# Shaping a minibinder against a bacterial thioredoxin family protein

The target was a bacterial protein of the thioredoxin family.

Target sequence: MGLFEKKQENKAEVKAGNVLTIKVLGSGCKNCRMLLQNTRDAVSVMNLPAEIEYITDMQEIAKYGVMSMPALVVGEQVVSMGKVLKASEIQKLLNK

Its site combined a loop carrying Ser27 and Cys29, a helix running from Met58 through Ala62, and a following loop with Met67, Ser68 and Met69. Every structure and binding effect described here was computed, and none was measured.

Starting minibinder, 72 residues long: GVIRRIYAVLERMRGIFRRVDNRRARMYRGLVADLVREFTEYVKEDDYRMIRRVLSQLRGILRELEEIERNQ

On the binder's second helix, Met27, Tyr28, Leu31 and Leu35 covered the target's surface from Ile61 to Met69, while binder Asp34 and Glu38 made hydrogen bonds. The binder's third helix contributed Arg53, Gln57, Ile61 and Glu64. Each mutant of the binder was built on, and compared with, the best design so far, called the parent sequence.

## The second helix and the methionine loop

The first mutant changed Leu31 to Ile and Tyr42 to Ile, and it came out far behind in the prediction. Binder Leu31 had nestled among target Ile61, Ala62, Met67 and Met69, whereas binder Tyr42 only grazed target Cys29. The mutant could not be placed reliably. Isoleucine's branch near the backbone may have fitted poorly at position 31, but the edits were not separated.

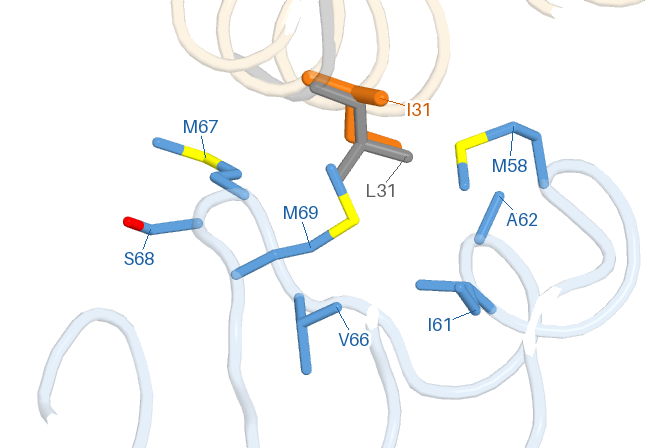
Leu31 to Ile, overlaid on the parent's pose, with the old side chain gray, the new one orange, and target residues including Ile61, Ala62, Met67 and Met69 blue. Throughout, dashed lines are the polar contacts of just the one model drawn; a bond that most other predictions lack is treated as absent in the text.

Asp34 to Phe, together with Arg53 to Thr, was predicted to diminish binding. The aspartate's hydrogen bond to the backbone of target Met69 gave way to a ring lying against Ser68 and Met69. The arginine had bonded to the backbone of target Ser27, which the short threonine hardly reached. Either lost bond could have mattered.

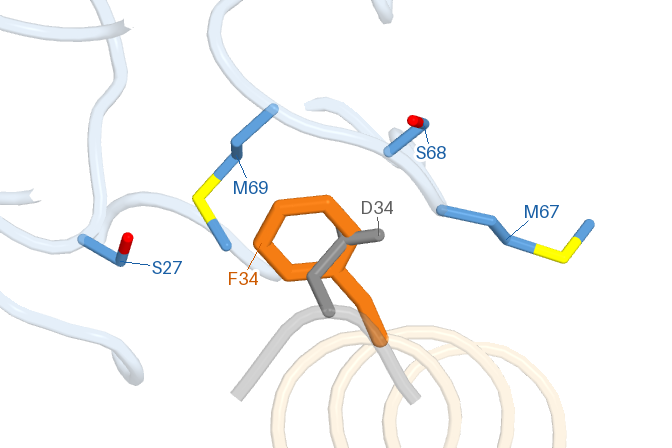
Asp34 to Phe beside target Met67, Ser68 and Met69.

## The third helix and target Met58

Gly60 to Thr was predicted to boost binding. The glycine had scarcely met target Gln59, while the threonine rested against target Met58. Its side chain probably filled empty space beside the methionine. Thr60 entered the parent sequence.

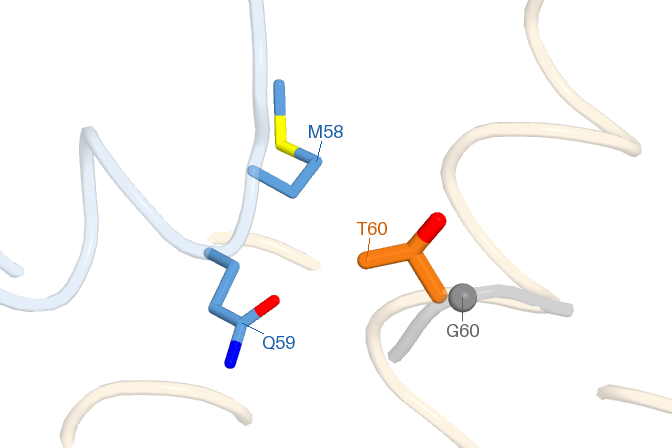
Gly60 to Thr beside target Met58 and Gln59.

## Polar contacts and their neighbours

With Asp34 to Glu and Arg53 to Tyr, the binder was much less likely to bind, by the model. Glutamate kept the charge and touched target Ser68 and Met69, but lost the backbone hydrogen bond, perhaps because it was too long. In this parent the arginine bonded to target Ser27 and Thr56. Tyrosine lay against both but bonded only to the Thr56 backbone.

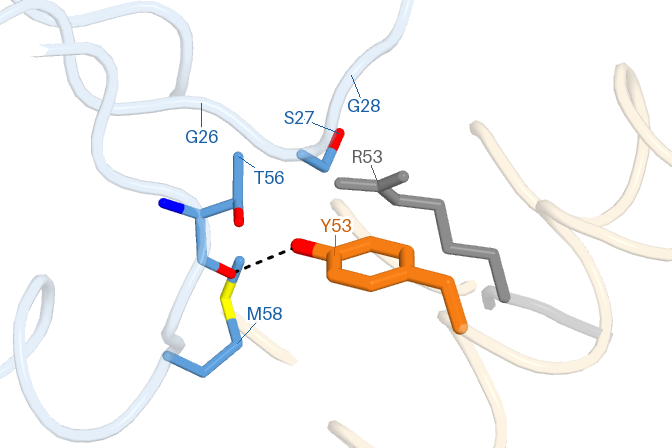
Arg53 to Tyr near target Ser27, Thr56 and Met58.

Asp34 to Leu, alone, was expected to hurt badly. Leucine is close to aspartate in shape and touched target Ser68 and Met69, but its side chain cannot hydrogen-bond. Binder Leu31 also lost target Met67, and binder Leu35 shifted from target Met69 to Met58. The aspartate's bond may therefore have held the helix in register.

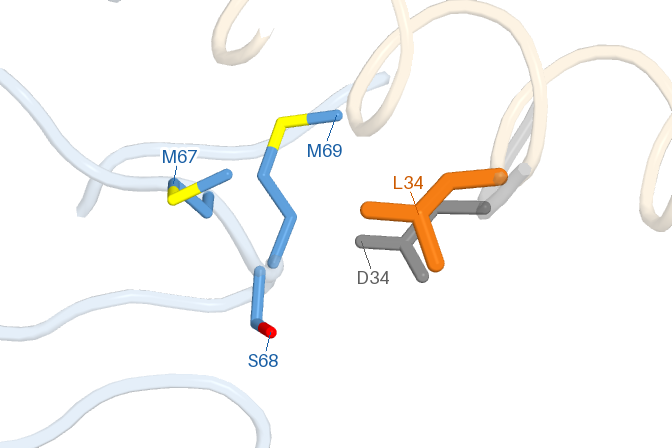
Asp34 to Leu beside target Met67, Ser68 and Met69.

Glu64 to Ala left the prediction about level, and the parent sequence stood. On the third helix, alanine gave up the hydrogen bond to target Gln59 but stayed in contact, suggesting that this bond added little.

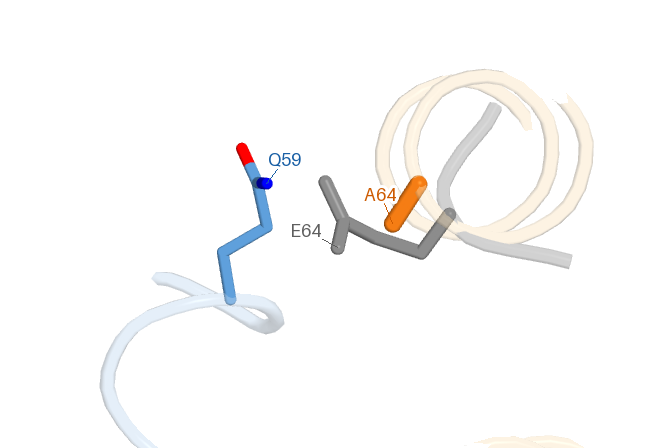
Glu64 to Ala opposite target Gln59.

The mutant pairing Met27 to His with Glu38 to Phe fell far behind in the prediction. The methionine had covered target Ala62, Gly65 and Met67, and the glutamate had bonded to target Ser27 beside Cys29. No dependable pose emerged. A polar ring on a greasy patch, or a greasy ring facing a hydroxyl, could have been responsible.

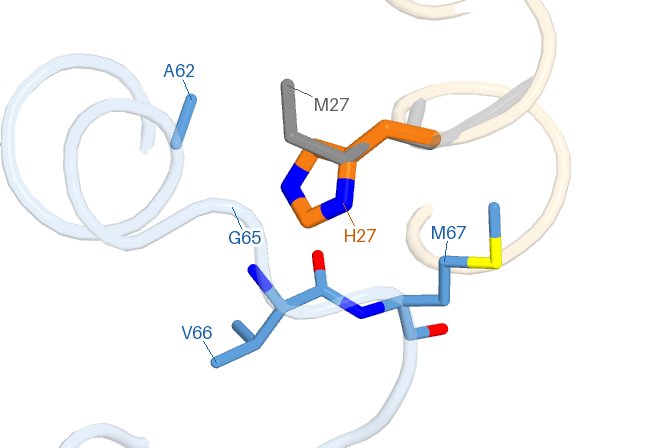
Met27 to His, overlaid on the parent's pose, near target Ala62, Gly65 and Met67.

Arg53 to His was expected to hurt. Histidine preserved the bond to the backbone of target Ser27 but not the one to Thr56. Arginine's length and spread of donor groups probably let it bridge the two.

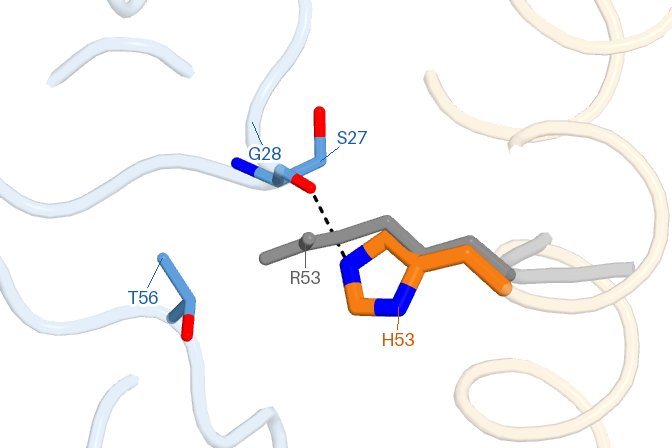
Arg53 to His near target Ser27, Gly28 and Thr56.

Glu64 to Asp made no appreciable difference to predicted binding and was not kept. Like alanine, the shorter acid touched target Gln59 without bonding to it, so that bond again looked dispensable.

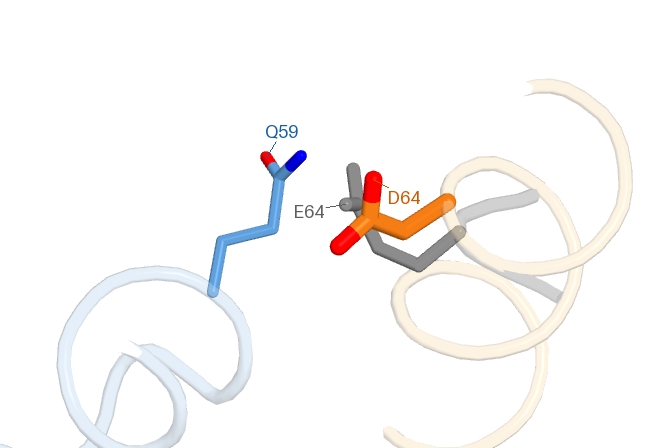
Glu64 to Asp opposite target Gln59.

Asp34 to Met was predicted to diminish binding sharply. The flexible side chain reached target Met69 but offered its backbone no hydrogen bond, and binder Leu31 and Leu35 changed contacts just as in the leucine mutant. Hydrophobic contact apparently could not replace that bond.

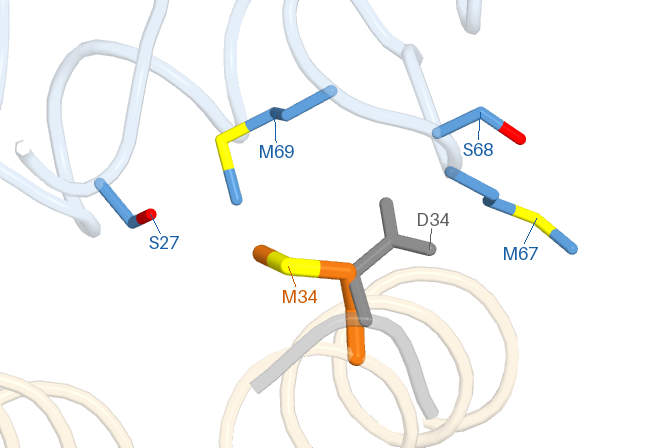
Asp34 to Met beside target Met67, Ser68 and Met69.

Met27 to Leu with Gln57 to Thr made the design much less likely to bind, by the model. Leucine kept target Gly65 and Met67 but lost Ala62. Threonine kept target Met58 but lost the bond to the Ser27 backbone, and binder Leu35 parted from target Met69. Both new side chains were shorter, so lost reach at either position was a plausible cause.

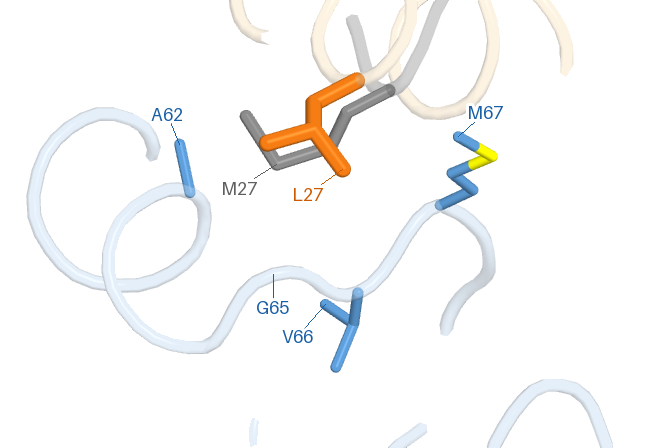
Met27 to Leu near target Ala62, Gly65 and Met67.

Glu64 to His came out far behind in the prediction. Histidine touched target Gln59 without a hydrogen bond, but so had alanine and aspartate, which were tolerated. The contacts did not explain this result.

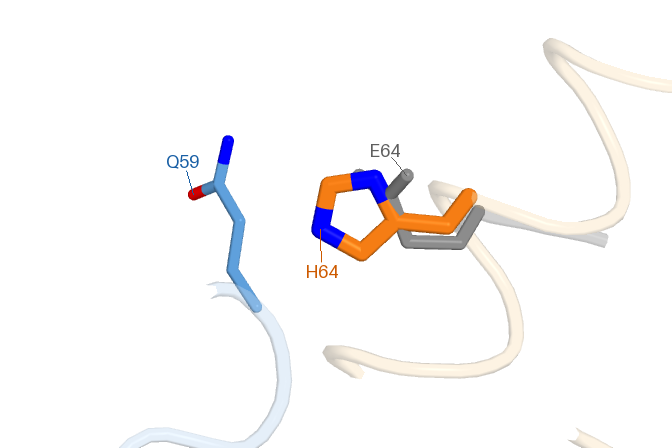
Glu64 to His opposite target Gln59.

## Around the target's methionines and Ser27

Arg26 to Glu plus Thr60 to Met was expected to hurt greatly. Binder position 26 still only brushed target Met67, and binder position 60 still leaned on target Met58. The reversed charge or the added bulk might have been at fault, but the contacts gave no answer.

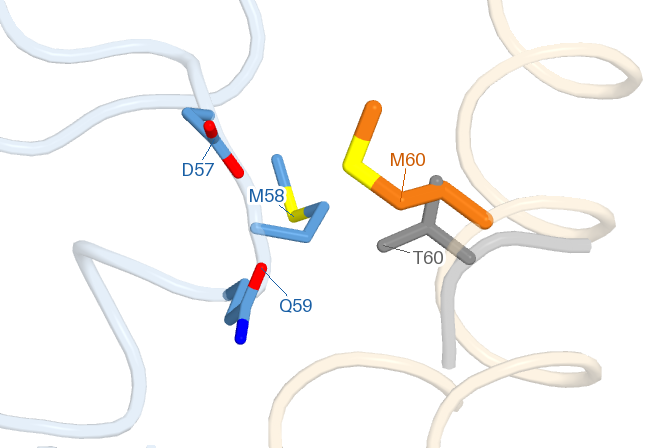
Thr60 to Met beside target Asp57, Met58 and Gln59.

Combining Ala8 to Asp with Asp34 to Val was predicted to diminish binding severely. Position 8, on the binder's first helix, made no lasting target contact in either form. Valine traded the backbone bond for packing along target Met67 to Met69, while binder Met27, Leu31 and Leu35 each lost contact with a methionine in that loop. This resembled the other hydrophobic replacements of Asp34, though the edit at position 8 could have contributed.

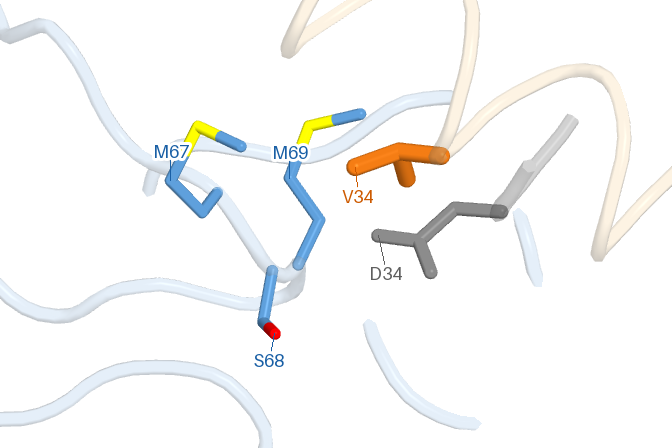
Asp34 to Val beside target Met67, Ser68 and Met69.

Asp34 to Ser with Glu38 to Asp came out behind in the prediction. Serine retained the bond to the backbone of target Met69, and the new aspartate still engaged target Ser27 and Cys29, but binder Leu31 lost target Met67. Shorter side chains may have made the same bonds at some cost to nearby packing.

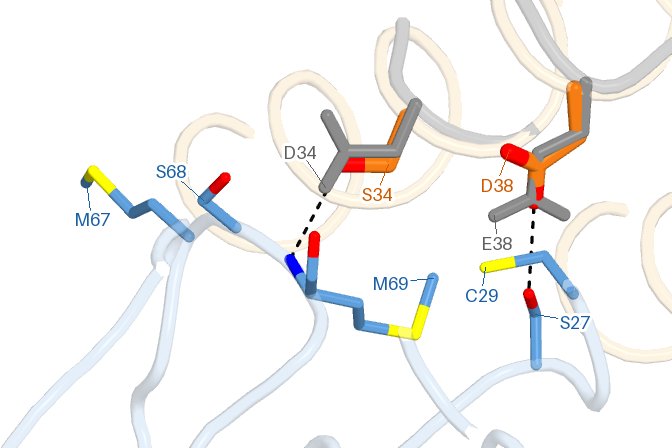
Asp34 to Ser and Glu38 to Asp near target Ser27, Cys29, Ser68 and Met69.

Leu31 to Val was expected to hurt considerably. The parent's leucine lay against target Met67 and Met69, and with valine the model found no trustworthy placement. A shorter side chain, branched near the backbone and less suited to a helix, probably could not fill that space.

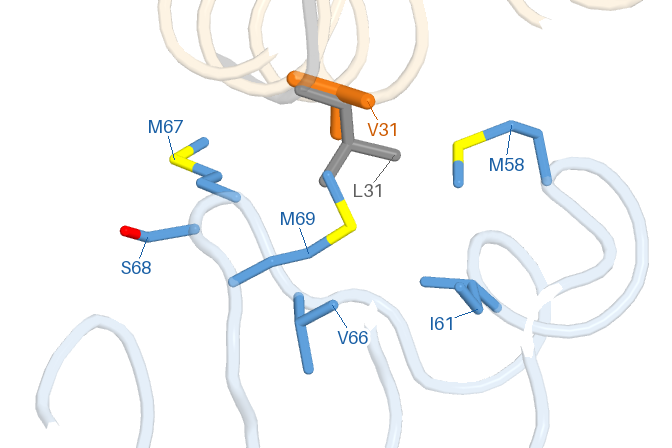
Leu31 to Val, overlaid on the parent's pose, near target Ile61, Met67 and Met69.

Met27 to Ile with Gln57 to His came out ahead in the prediction, and both edits were carried forward. Like the methionine, isoleucine covered target Ala62, Gly65 and Met67. Like the glutamine, histidine bonded to the backbone of target Ser27 and lay against Ser27 and Met58. Less flexible side chains may have made these contacts more cheaply, but neither edit could be credited alone.

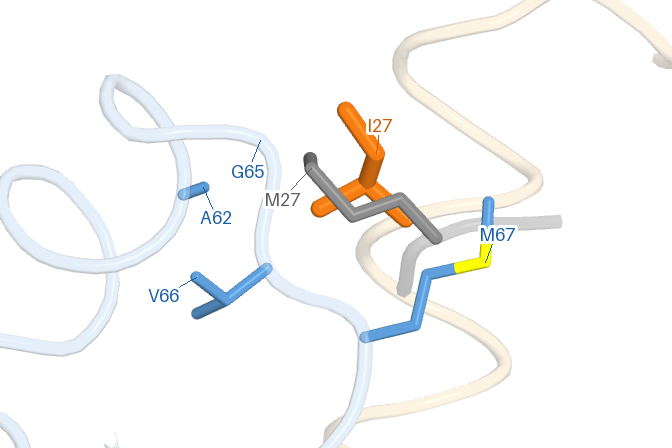
Met27 to Ile near target Ala62, Gly65 and Met67.

## The whole interface

That mutant was the best overall. Carrying Met27 to Ile, Gln57 to His and Gly60 to Thr, it finished far ahead of the start in the prediction, with a confidently modelled interface.

Final sequence: GVIRRIYAVLERMRGIFRRVDNRRARIYRGLVADLVREFTEYVKEDDYRMIRRVLSHLRTILRELEEIERNQ

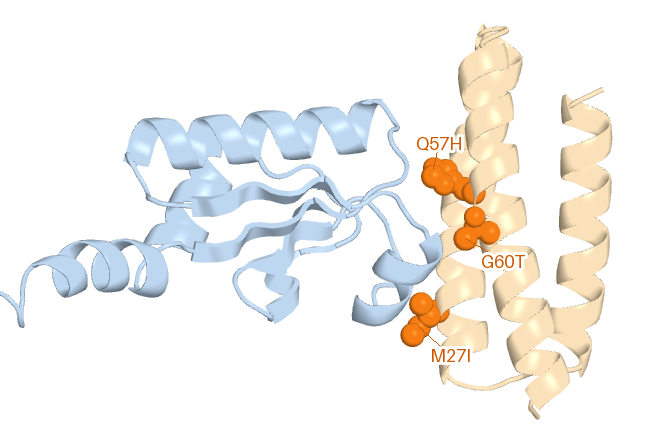
The final complex, with the target pale blue, the binder pale orange, and side chains that differ from the start as orange spheres.

The predictions favored a hydrophobic face of binder Ile27, Tyr28, Leu31 and Leu35 over target Ala62, Met67 and Met69, with binder Ile61 on target Met58. Around it they favored polar side chains of suitable reach: binder Asp34 for the backbone of target Met69, and binder Glu38 and His57 for target Ser27. Threonine was preferred to glycine at binder position 60, and arginine to histidine at 53, although neither was among the final model's main contacts. Binder position 64 accepted glutamate, aspartate or alanine.

By the same predictions, the things to avoid in the binder were a hydrophobic residue at 34, valine and possibly isoleucine at 31, and histidine at 64. More broadly, they favored keeping the hydrogen bonds to the target's backbone over trading them for packing.